How does an antibody grip a surface crowded with charges? The site on our target, the RNA polymerase subunit Rpo11 from unclassified Candidatus Micrarchaeota, spans helix, loop and strand, mixing acidic and basic side chains with a few nonpolar ones. Burying a charge costs hydration, which a well-placed partner must repay.

Target sequence: MKILVDEKDELQVAFENADLGIVNMVARKLVDDKDVDYAACDYTHPLEKTVVLSLKCNSPKKKLIKAVDSLEATMEELKAAVQATQ

Starting antibody Fv: VH: QVQLQQPGAELVKPGASVKLSCKASGYNFLRLKINWVKQRPGQGLEWIGNIAAQNGRTHYNEKFKNKATLTVDTSSSTAYMQLSSLTSDDSAVYYCANFSSSQDYWGQGTLVTVSA VL: DIVMTQAAPSVPVTPGESVSISCRSSKSLLSDDGDSKLYWFLQRPGQSPQLLIYRASNRYSGVPDRFSGSGSGTAFTLRISRVEAEDVGVYYCLQGLEYPDTFGAGTKLELK

The two are predicted to dock like this:
């Protein structure tokens, strides 16, 4: 993981060898946040397999962590639900 | 500089629908969330809903869920609000705006007049 | 829905005076990030609203320093020192904590 832009109101993070679908789940959580101006992800180059997440909001690192925590909680709920069927 | 351009007025008949436009320029349209705000003559502001231009995701005030439909056209950098089944209560100025944590841009508003 | 209350529908003022405009919310506007999601707008006659104060106390770019915001939780105040003729209009508070965004009814600032 490499930080490309680190400003008060903007964050861009590059994820090497990342699945675009996973990073996009994080971006979707961020767009749902009322305080987030925008969030998006895309490959930097077709051949490099590097995904850049772009985020504009106040305190973007805090918002990113919150979005990842929310996704983790969703995954734990799914795991618990599956375990209950055993 | 971000500019949000709205037509000045629309005259419509009761029971009809109208589609209000909000054309953005001077900024990457895909980075905008467009809010729509109603203001009846001499009255206060009322939030209708918003739409994220990036992915078309919407949030609506429940009061307007069956009245307003928000869309975007990314090829023309334009957000739209369709108002259906118009009545005299829908006569108002309608603003489009981007007023998130770091930006404050408002269109000039479209005056919708519903008259027989 | 969070109800925003501006108890004074209008406030008459003499140029050069200072005034305060109050806004209360039906629940705390303090978010997890430590900010109160309270915003102040001014709508001058015949114009679109414009942002004055964001997150309770921060002046938006280009807003004169005679405007200041204070408060947290459920009670907020916009203070205007040395009021000028250009300050006439309607002042609205807005909460941005939860959908739907909700405005106060507005407080009209009038010159005597």
């Amino acid at each position: 993981m490499k930080i490309l832009v680190d400003e008060k109101d903007e964050l861009q993070v590059a994820f090497e060898n990342a699945d675009l679908g996973i990073v996009n789940m994080v971006a979707r959580k961020l767009v749902d946040d009322k305080d987030v101006d925008y969030a998006a992800c895309d490959y930097t180059h077709p051949l490099e397999k590097t995904v850049v997440l772009s985020l504009k909001c106040n305190s973007p690192k805090k918002k990113l962590i919150k979005a990842v925590d929310s996704l983790e909680a969703t995954m734990e709920e799914l795991k618990a639900a599956v375990q209950a069927t055993q | 500089q971000v500019q949000l351009q709205q037509p000045g007025a629309e005259l419509v008949k009761p029971g009809a629908s109208v589609k209000l436009s909000c054309k953005a320029s001077g900024y990457n349209f895909l980075r905008l969330k467009i809010n729509w705000v109603k203001q009846r003559p001499g009255q206060g502001l009322e939030w209708i809903g918003n739409i994220a231009a990036q992915n078309g995701r919407t949030h609506y005030n429940e009061k307007f869920k069956n009245k307003a439909t928000l869309t975007v056209d990314t090829s023309s950098s334009t957000a739209y609000m369709q108002l259906s089944s118009l009545t005299s209560d829908d006569s108002a100025v309608y603003y489009c705006a981007n007023f998130s944590s770091s930006q404050d841009y408002w269109g000039q508003g479209t005056l919708v007049t519903v008259s027989a | 829905d969070i109800v925003m209350t501006q108890a004074a529908p209008s406030v008459p003022v003499t140029p050069g005076e200072s005034v305060s405009i109050s806004c209360r919310s039906s629940k705390s506007l303090l978010s997890d990030d430590g900010d109160s999601k309270l915003y102040w707008f001014l709508q001058r006659p015949g114009q679109s609203p414009q942002l004055l104060i964001y997150r309770a106390s921060n002046r938006y770019s280009g807003v004169p320093d005679r405007f200041s915001g204070s408060g947290s939780g459920t009670a907020f105040t916009l203070r205007i020192s040395r009021v000028e003729a250009e300050d006439v209009g309607v002042y609205y508070c807005l909460q941005g904590l939860e959908y739907p965004d909700t405005f106060g009814a507005g407080t009209k600032l009038e010159l005597k």

All structures and outcomes here are computed, and none comes from a binding measurement. Numbering is sequential along each chain, and antibody residues are labelled heavy or light. Each mutant is built on and compared with the reference, the best design so far.

## Mutant 1: CDR-L1 and CDR-L3

If the antibody is given light D35I+Y39D+G96T+D101T, it is predicted to bind worse. In the reference, light D35 hydrogen-bonds to target N58 and light D101 forms a salt bridge with target K34, while light Y39 and G96 only graze the target. Losing those carboxylates may matter, but the mutant has no reliable model and the mutations cannot be separated.

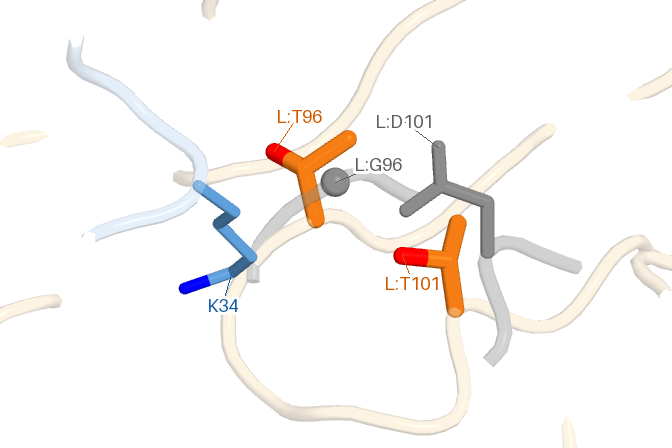
Light G96T and D101T beside target K34, with old side chains gray, new ones orange and target residues blue. In every panel, a dashed line is a polar contact in that particular model; some don't hold up in repeat predictions, and the text doesn't count them.

## Mutant 2: light 101

Note that light D101V is expected to weaken the complex. Valine cannot replace aspartate's salt bridge to target K34. The mutant's placement is uncertain, but this single change suggests that the lysine needs its counter-charge.

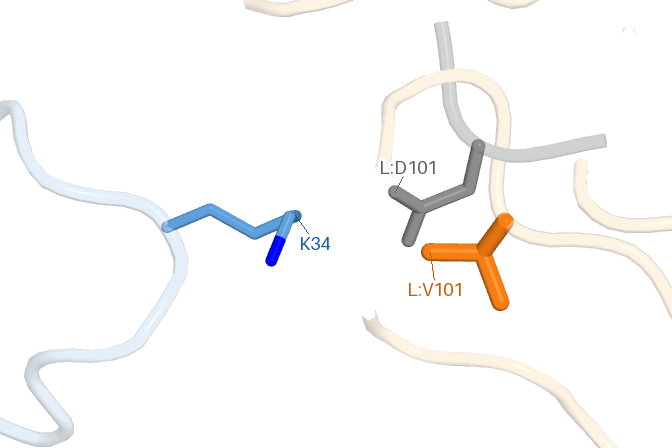
Light D101V beside target K34.

## Mutant 3: heavy 31

Against the reference, heavy R31Y keeps predicted affinity about level. Arginine packs against and hydrogen-bonds to target Y38, whereas tyrosine merely brushes target D37 and Y38. The contacts do not explain why this costs so little. We keep arginine.

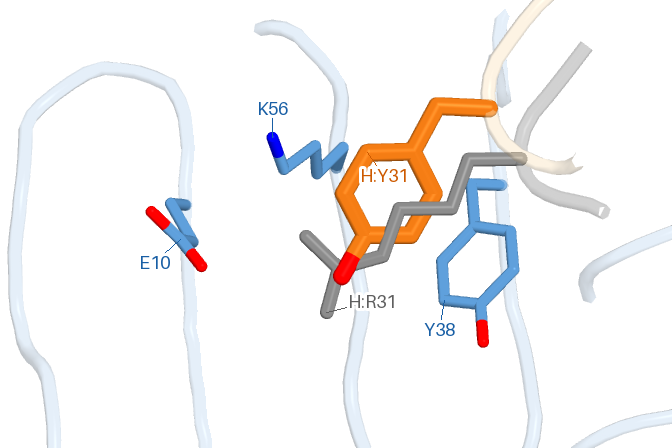
Heavy R31Y with target E10, Y38 and K56.

## Mutant 4: both chains

Given heavy Q54W+S100T and light Y39F+R55K, the antibody is predicted to bind worse. Originally, heavy Q54 rests on target A40, heavy S100 hydrogen-bonds to target D37, light Y39 skims target D35, and light R55 lies against target N58. Tryptophan's bulk could be hard to accommodate, but without a trustworthy pose we cannot single it out.

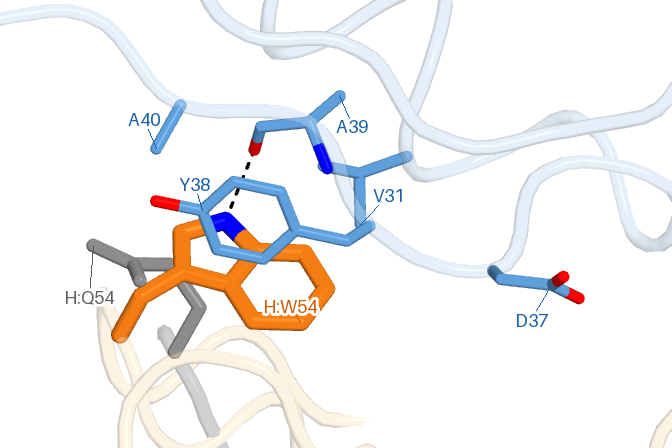
Heavy Q54W with target V31, D37, Y38, A39 and A40.

## Mutant 5: heavy 33 and 101

Heavy K33M+S101Y is expected to weaken the complex greatly. Heavy K33 donates hydrogen bonds to the backbone of target V31, D33 and V36, and heavy S101 bonds to target D37. Methionine has roughly lysine's reach but cannot satisfy backbone carbonyls. That is a plausible cause, though tyrosine may contribute and no dependable pose emerges.

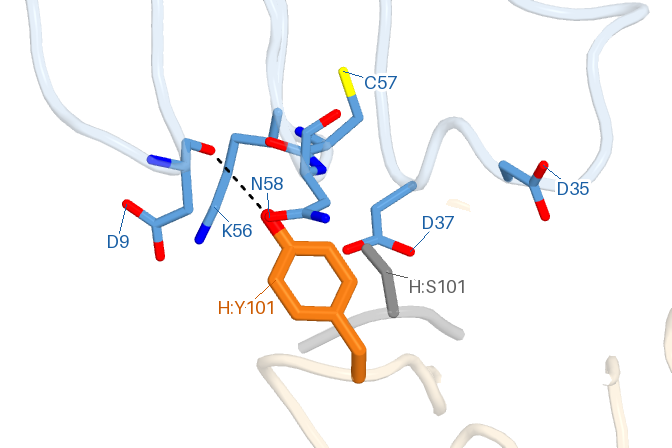
Heavy S101Y with target D9, D35, D37, K56, C57 and N58.

## Mutant 6: heavy 100 and 101

Relative to the reference, heavy S100N+S101R raises predicted affinity. Both serines hydrogen-bond to target D37 before the change. Afterwards, asparagine packs against that aspartate, while arginine forms a salt bridge with it, hydrogen-bonds to target N58 and lies along target D9, K56 and C57. A long cation seems well suited to this acidic patch.

Elsewhere, heavy Q54 gains contacts with target R28 and V31, while heavy S102 lets go of target D37 and light R55 stops packing on target N58. The pair shares the credit and enters the reference.

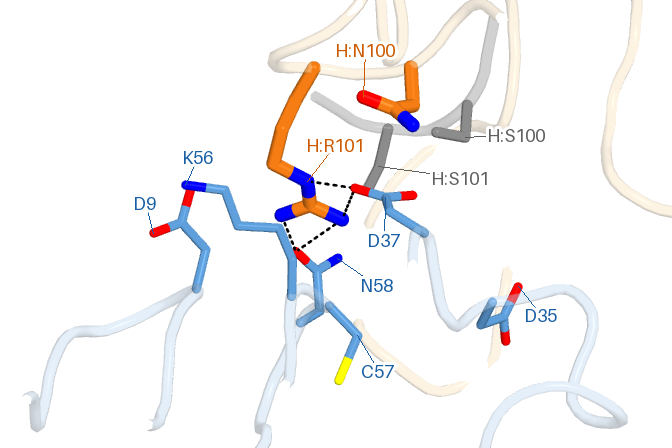
Heavy S100N+S101R with target D9, D35, D37, K56, C57 and N58, the old binder overlaid on the new pose.

## Mutant 7: heavy 57 and light 101

With heavy R57H and light D101T, the antibody is expected to bind worse. Heavy 57 still meets target D32, and light 101 still meets target K34, but each salt bridge becomes a hydrogen bond. Polarity alone apparently cannot replace charge at one or both positions.

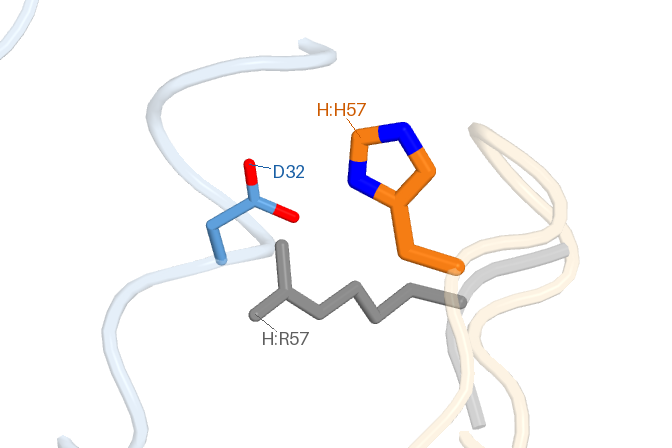
Heavy R57H beside target D32.

## Mutant 8: heavy 31 and 33

Note that heavy R31Y+K33R is expected to weaken the complex severely. In the reference, heavy R31 touches target Y38 and hydrogen-bonds to target S54, while heavy K33 holds the target backbone. The mutant cannot be placed with confidence. Although heavy R31Y was tolerated earlier, the background has changed, so we cannot simply blame heavy K33R.

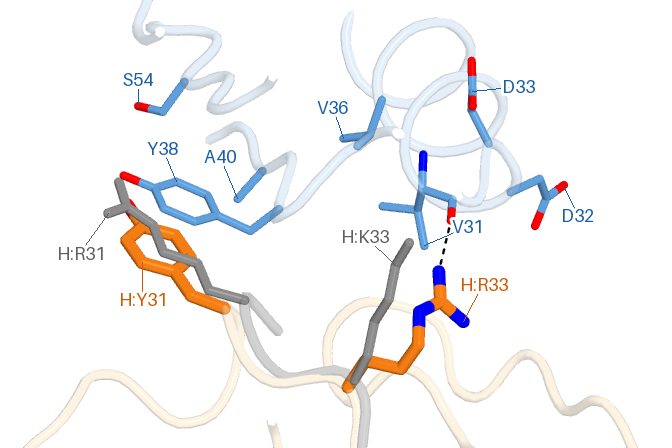
Heavy R31Y+K33R with target V31, D32, D33, V36, Y38, A40 and S54.

## Mutant 9: heavy 30 and 100

Compared with the reference, heavy L30V+N100S lowers predicted affinity sharply. Valine loses leucine's faint touch on target A39, and serine hardly reaches target D37. Heavy Q54 and N55 also lose their hydrogen bonds to target R28. Heavy L30 and N100 may help position the loops, though we cannot say which matters more.

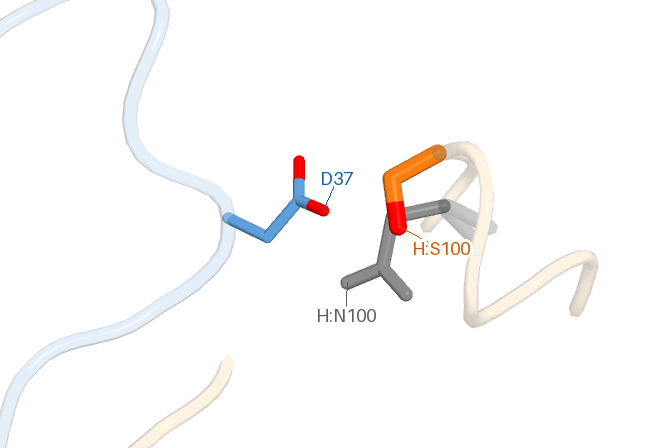
Heavy N100S beside target D37.

## Mutant 10: light 101

If given light D101Y, the antibody is predicted to bind worse. Tyrosine scarcely contacts target K34, and that lysine's backbone partner switches from light G96 to light L97. As with valine, the missing negative charge is the simplest explanation.

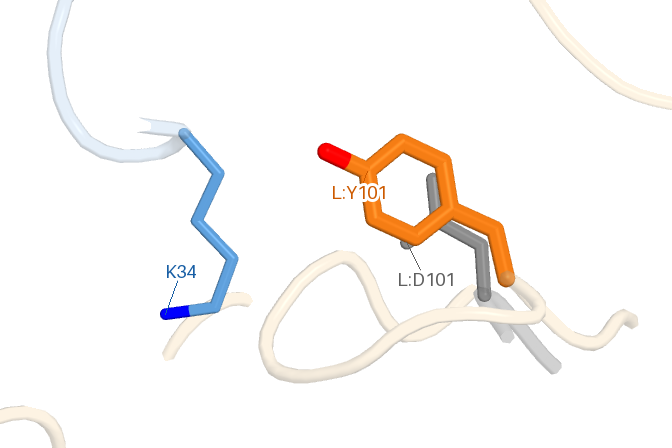
Light D101Y beside target K34.

## Mutant 11: heavy 31

Heavy R31F is expected to weaken the complex. Phenylalanine packs against target Y38 and K56 but cannot keep arginine's hydrogen bond to target S54. The pose shifts: heavy Q54 leaves target R28 for Y38 and A39, and heavy K33 stops packing against target V31. The ring's contacts seem to come at the expense of the helix.

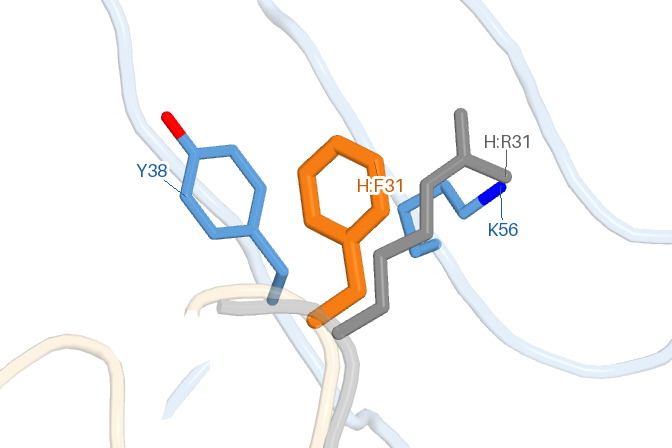
Heavy R31F with target Y38 and K56, the old binder overlaid on the new pose.

## Mutant 12: heavy 58

With the reference as baseline, heavy T58P raises predicted affinity. Neither residue makes lasting contact with the target, but heavy A52 now packs against target V31. Proline restricts the backbone and may steady CDR-H2, although the contacts cannot establish this. It is carried forward.

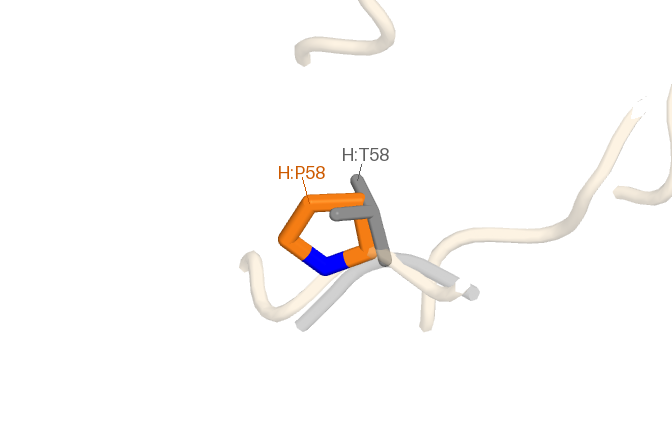
Heavy T58P, with no target residue close enough to draw.

## Mutant 13: heavy 55

Given heavy N55Y, the antibody is predicted to bind far worse. Asparagine hydrogen-bonds to target D32 and the backbone of target R28. Tyrosine gives these up for a bond to target N24 and broader packing along the helix, while heavy Q54 loses its bonds to target N24 and R28 and its packing on V31. We infer that the ring disturbs a close-fitting polar network.

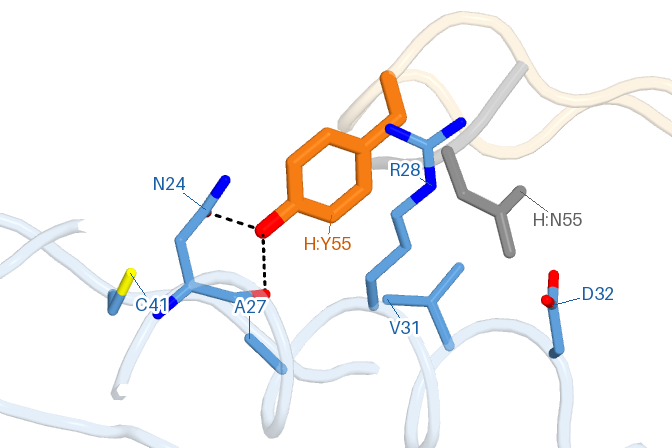
Heavy N55Y with target N24, A27, R28, V31, D32 and C41.

## Mutant 14: heavy 33

Note that heavy K33R is expected to leave the complex about as stable. Arginine keeps the backbone bond to target V31 but loses those to target D33 and V36. A positively charged donor may be enough here, which suggests that mutant 8 suffered from its combination or background. Lysine stays.

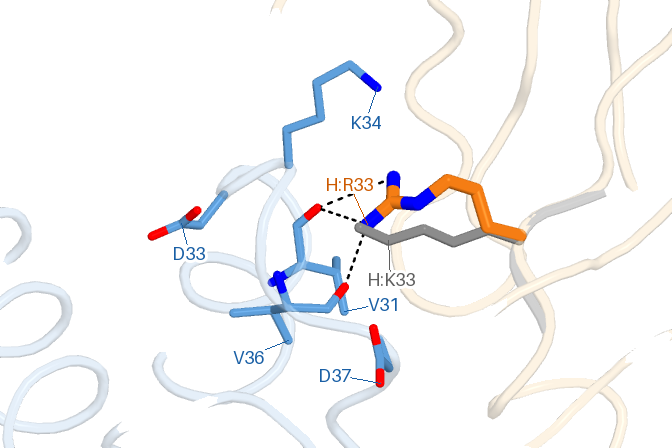
Heavy K33R with target V31, D33, K34, V36 and D37.

## Mutant 15: heavy 30 and 101

Against the reference, heavy L30D+R101H lowers predicted affinity greatly. Aspartate loses leucine's marginal contact with target A39. Heavy R101 now bridges target D9 as well as D37, whereas histidine, shorter and mostly neutral, settles against target D35. Heavy N100 gains a bond to target D37, but CDR-H2 loses helix contacts. The lost salt bridges probably matter, though heavy 30 changes too.

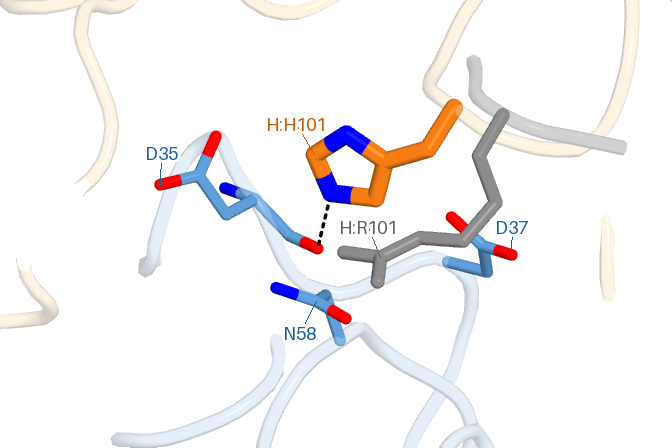
Heavy R101H with target D35, D37 and N58, the old binder overlaid on the new pose.

## Mutant 16: both chains

With heavy Q103S and light R55S+E98S+Y99F, the antibody is predicted to bind better. Heavy 103 loses a glancing contact with target Y38, and light 55 gives up a hydrogen bond to target N58. Light S98 still grazes target K34, and light F99 packs against it as tyrosine did, suggesting that the hydroxyl is dispensable.

Light S31 gains a bond to target D35, while heavy A52 leaves target V31. These contacts do not clearly explain the gain. All four mutations join the reference.

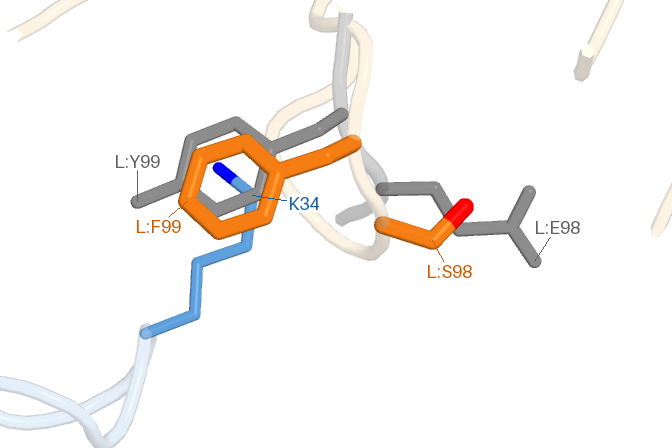
Light E98S+Y99F beside target K34.

## Mutant 17: CDR-H2 and the light chain

Heavy Q54L+N55Y with light D33H+G96Y is expected to weaken the complex greatly. Heavy L54 and Y55 pack on the helix and tyrosine bonds to target D32, but the hydrogen bonds to target N24 and R28 disappear. Light H33 replaces a like-charge encounter with target D35 by a hydrogen bond, yet loses its bond to target N58. Light Y96 drops glycine's backbone bond to target K34, and heavy R101 loses its bridge to target D9. Heavy N55Y, harmful alone, is a likely contributor.

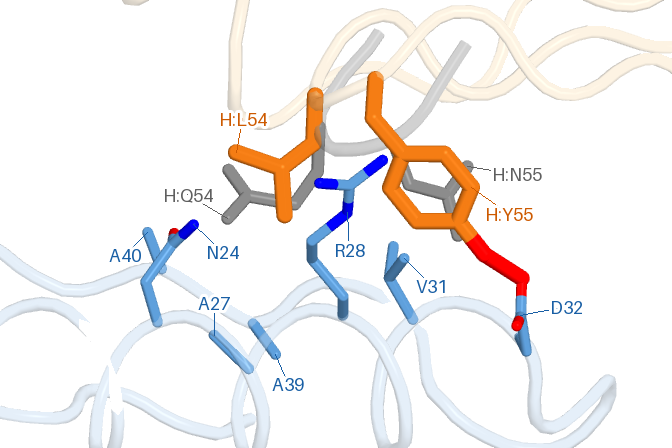
Heavy Q54L+N55Y with target N24, A27, R28, V31, D32, A39 and A40.

## What the target asks for

The best design is mutant 16, carrying heavy T58P+S100N+S101R+Q103S and light R55S+E98S+Y99F. It is predicted to bind far better than the start, with a confidently modelled interface.

Final sequence: VH: QVQLQQPGAELVKPGASVKLSCKASGYNFLRLKINWVKQRPGQGLEWIGNIAAQNGRPHYNEKFKNKATLTVDTSSSTAYMQLSSLTSDDSAVYYCANFNRSSDYWGQGTLVTVSA VL: DIVMTQAAPSVPVTPGESVSISCRSSKSLLSDDGDSKLYWFLQRPGQSPQLLIYSASNRYSGVPDRFSGSGSGTAFTLRISRVEAEDVGVYYCLQGLSFPDTFGAGTKLELK

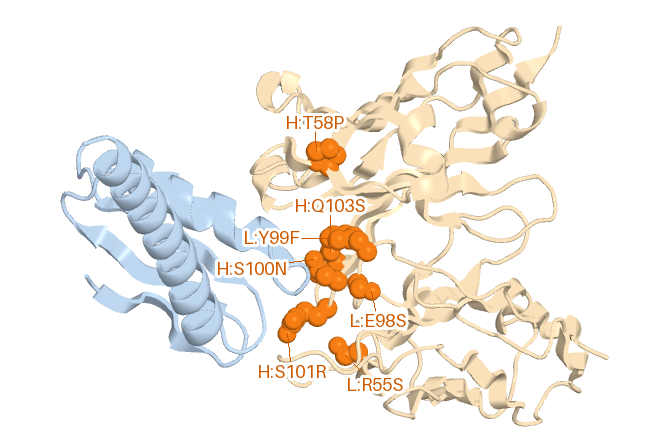
The final complex, with target pale blue, binder pale orange and side chains that differ from the start as orange spheres.

The predictions favor matched charges: heavy R101 against target D9 and D37, heavy R57 against target D32, and light D101 against target K34, with an aromatic ring alongside at light 99. Light K37 also pairs with target D35, though it is never varied. Heavy 33 suits lysine or arginine facing the target backbone.

Along the helix, they favor the amides of heavy Q54 and N55, with proline nearby at heavy 58. They also support keeping heavy R31 against target Y38, heavy N100 against target D37, and heavy L30, although the last two are only tested alongside other changes.

They disfavor neutral replacements for salt-bridging residues, tyrosine at heavy 55 and phenylalanine at heavy 31. On this surface, extra packing seems a poor trade when it displaces polar contacts.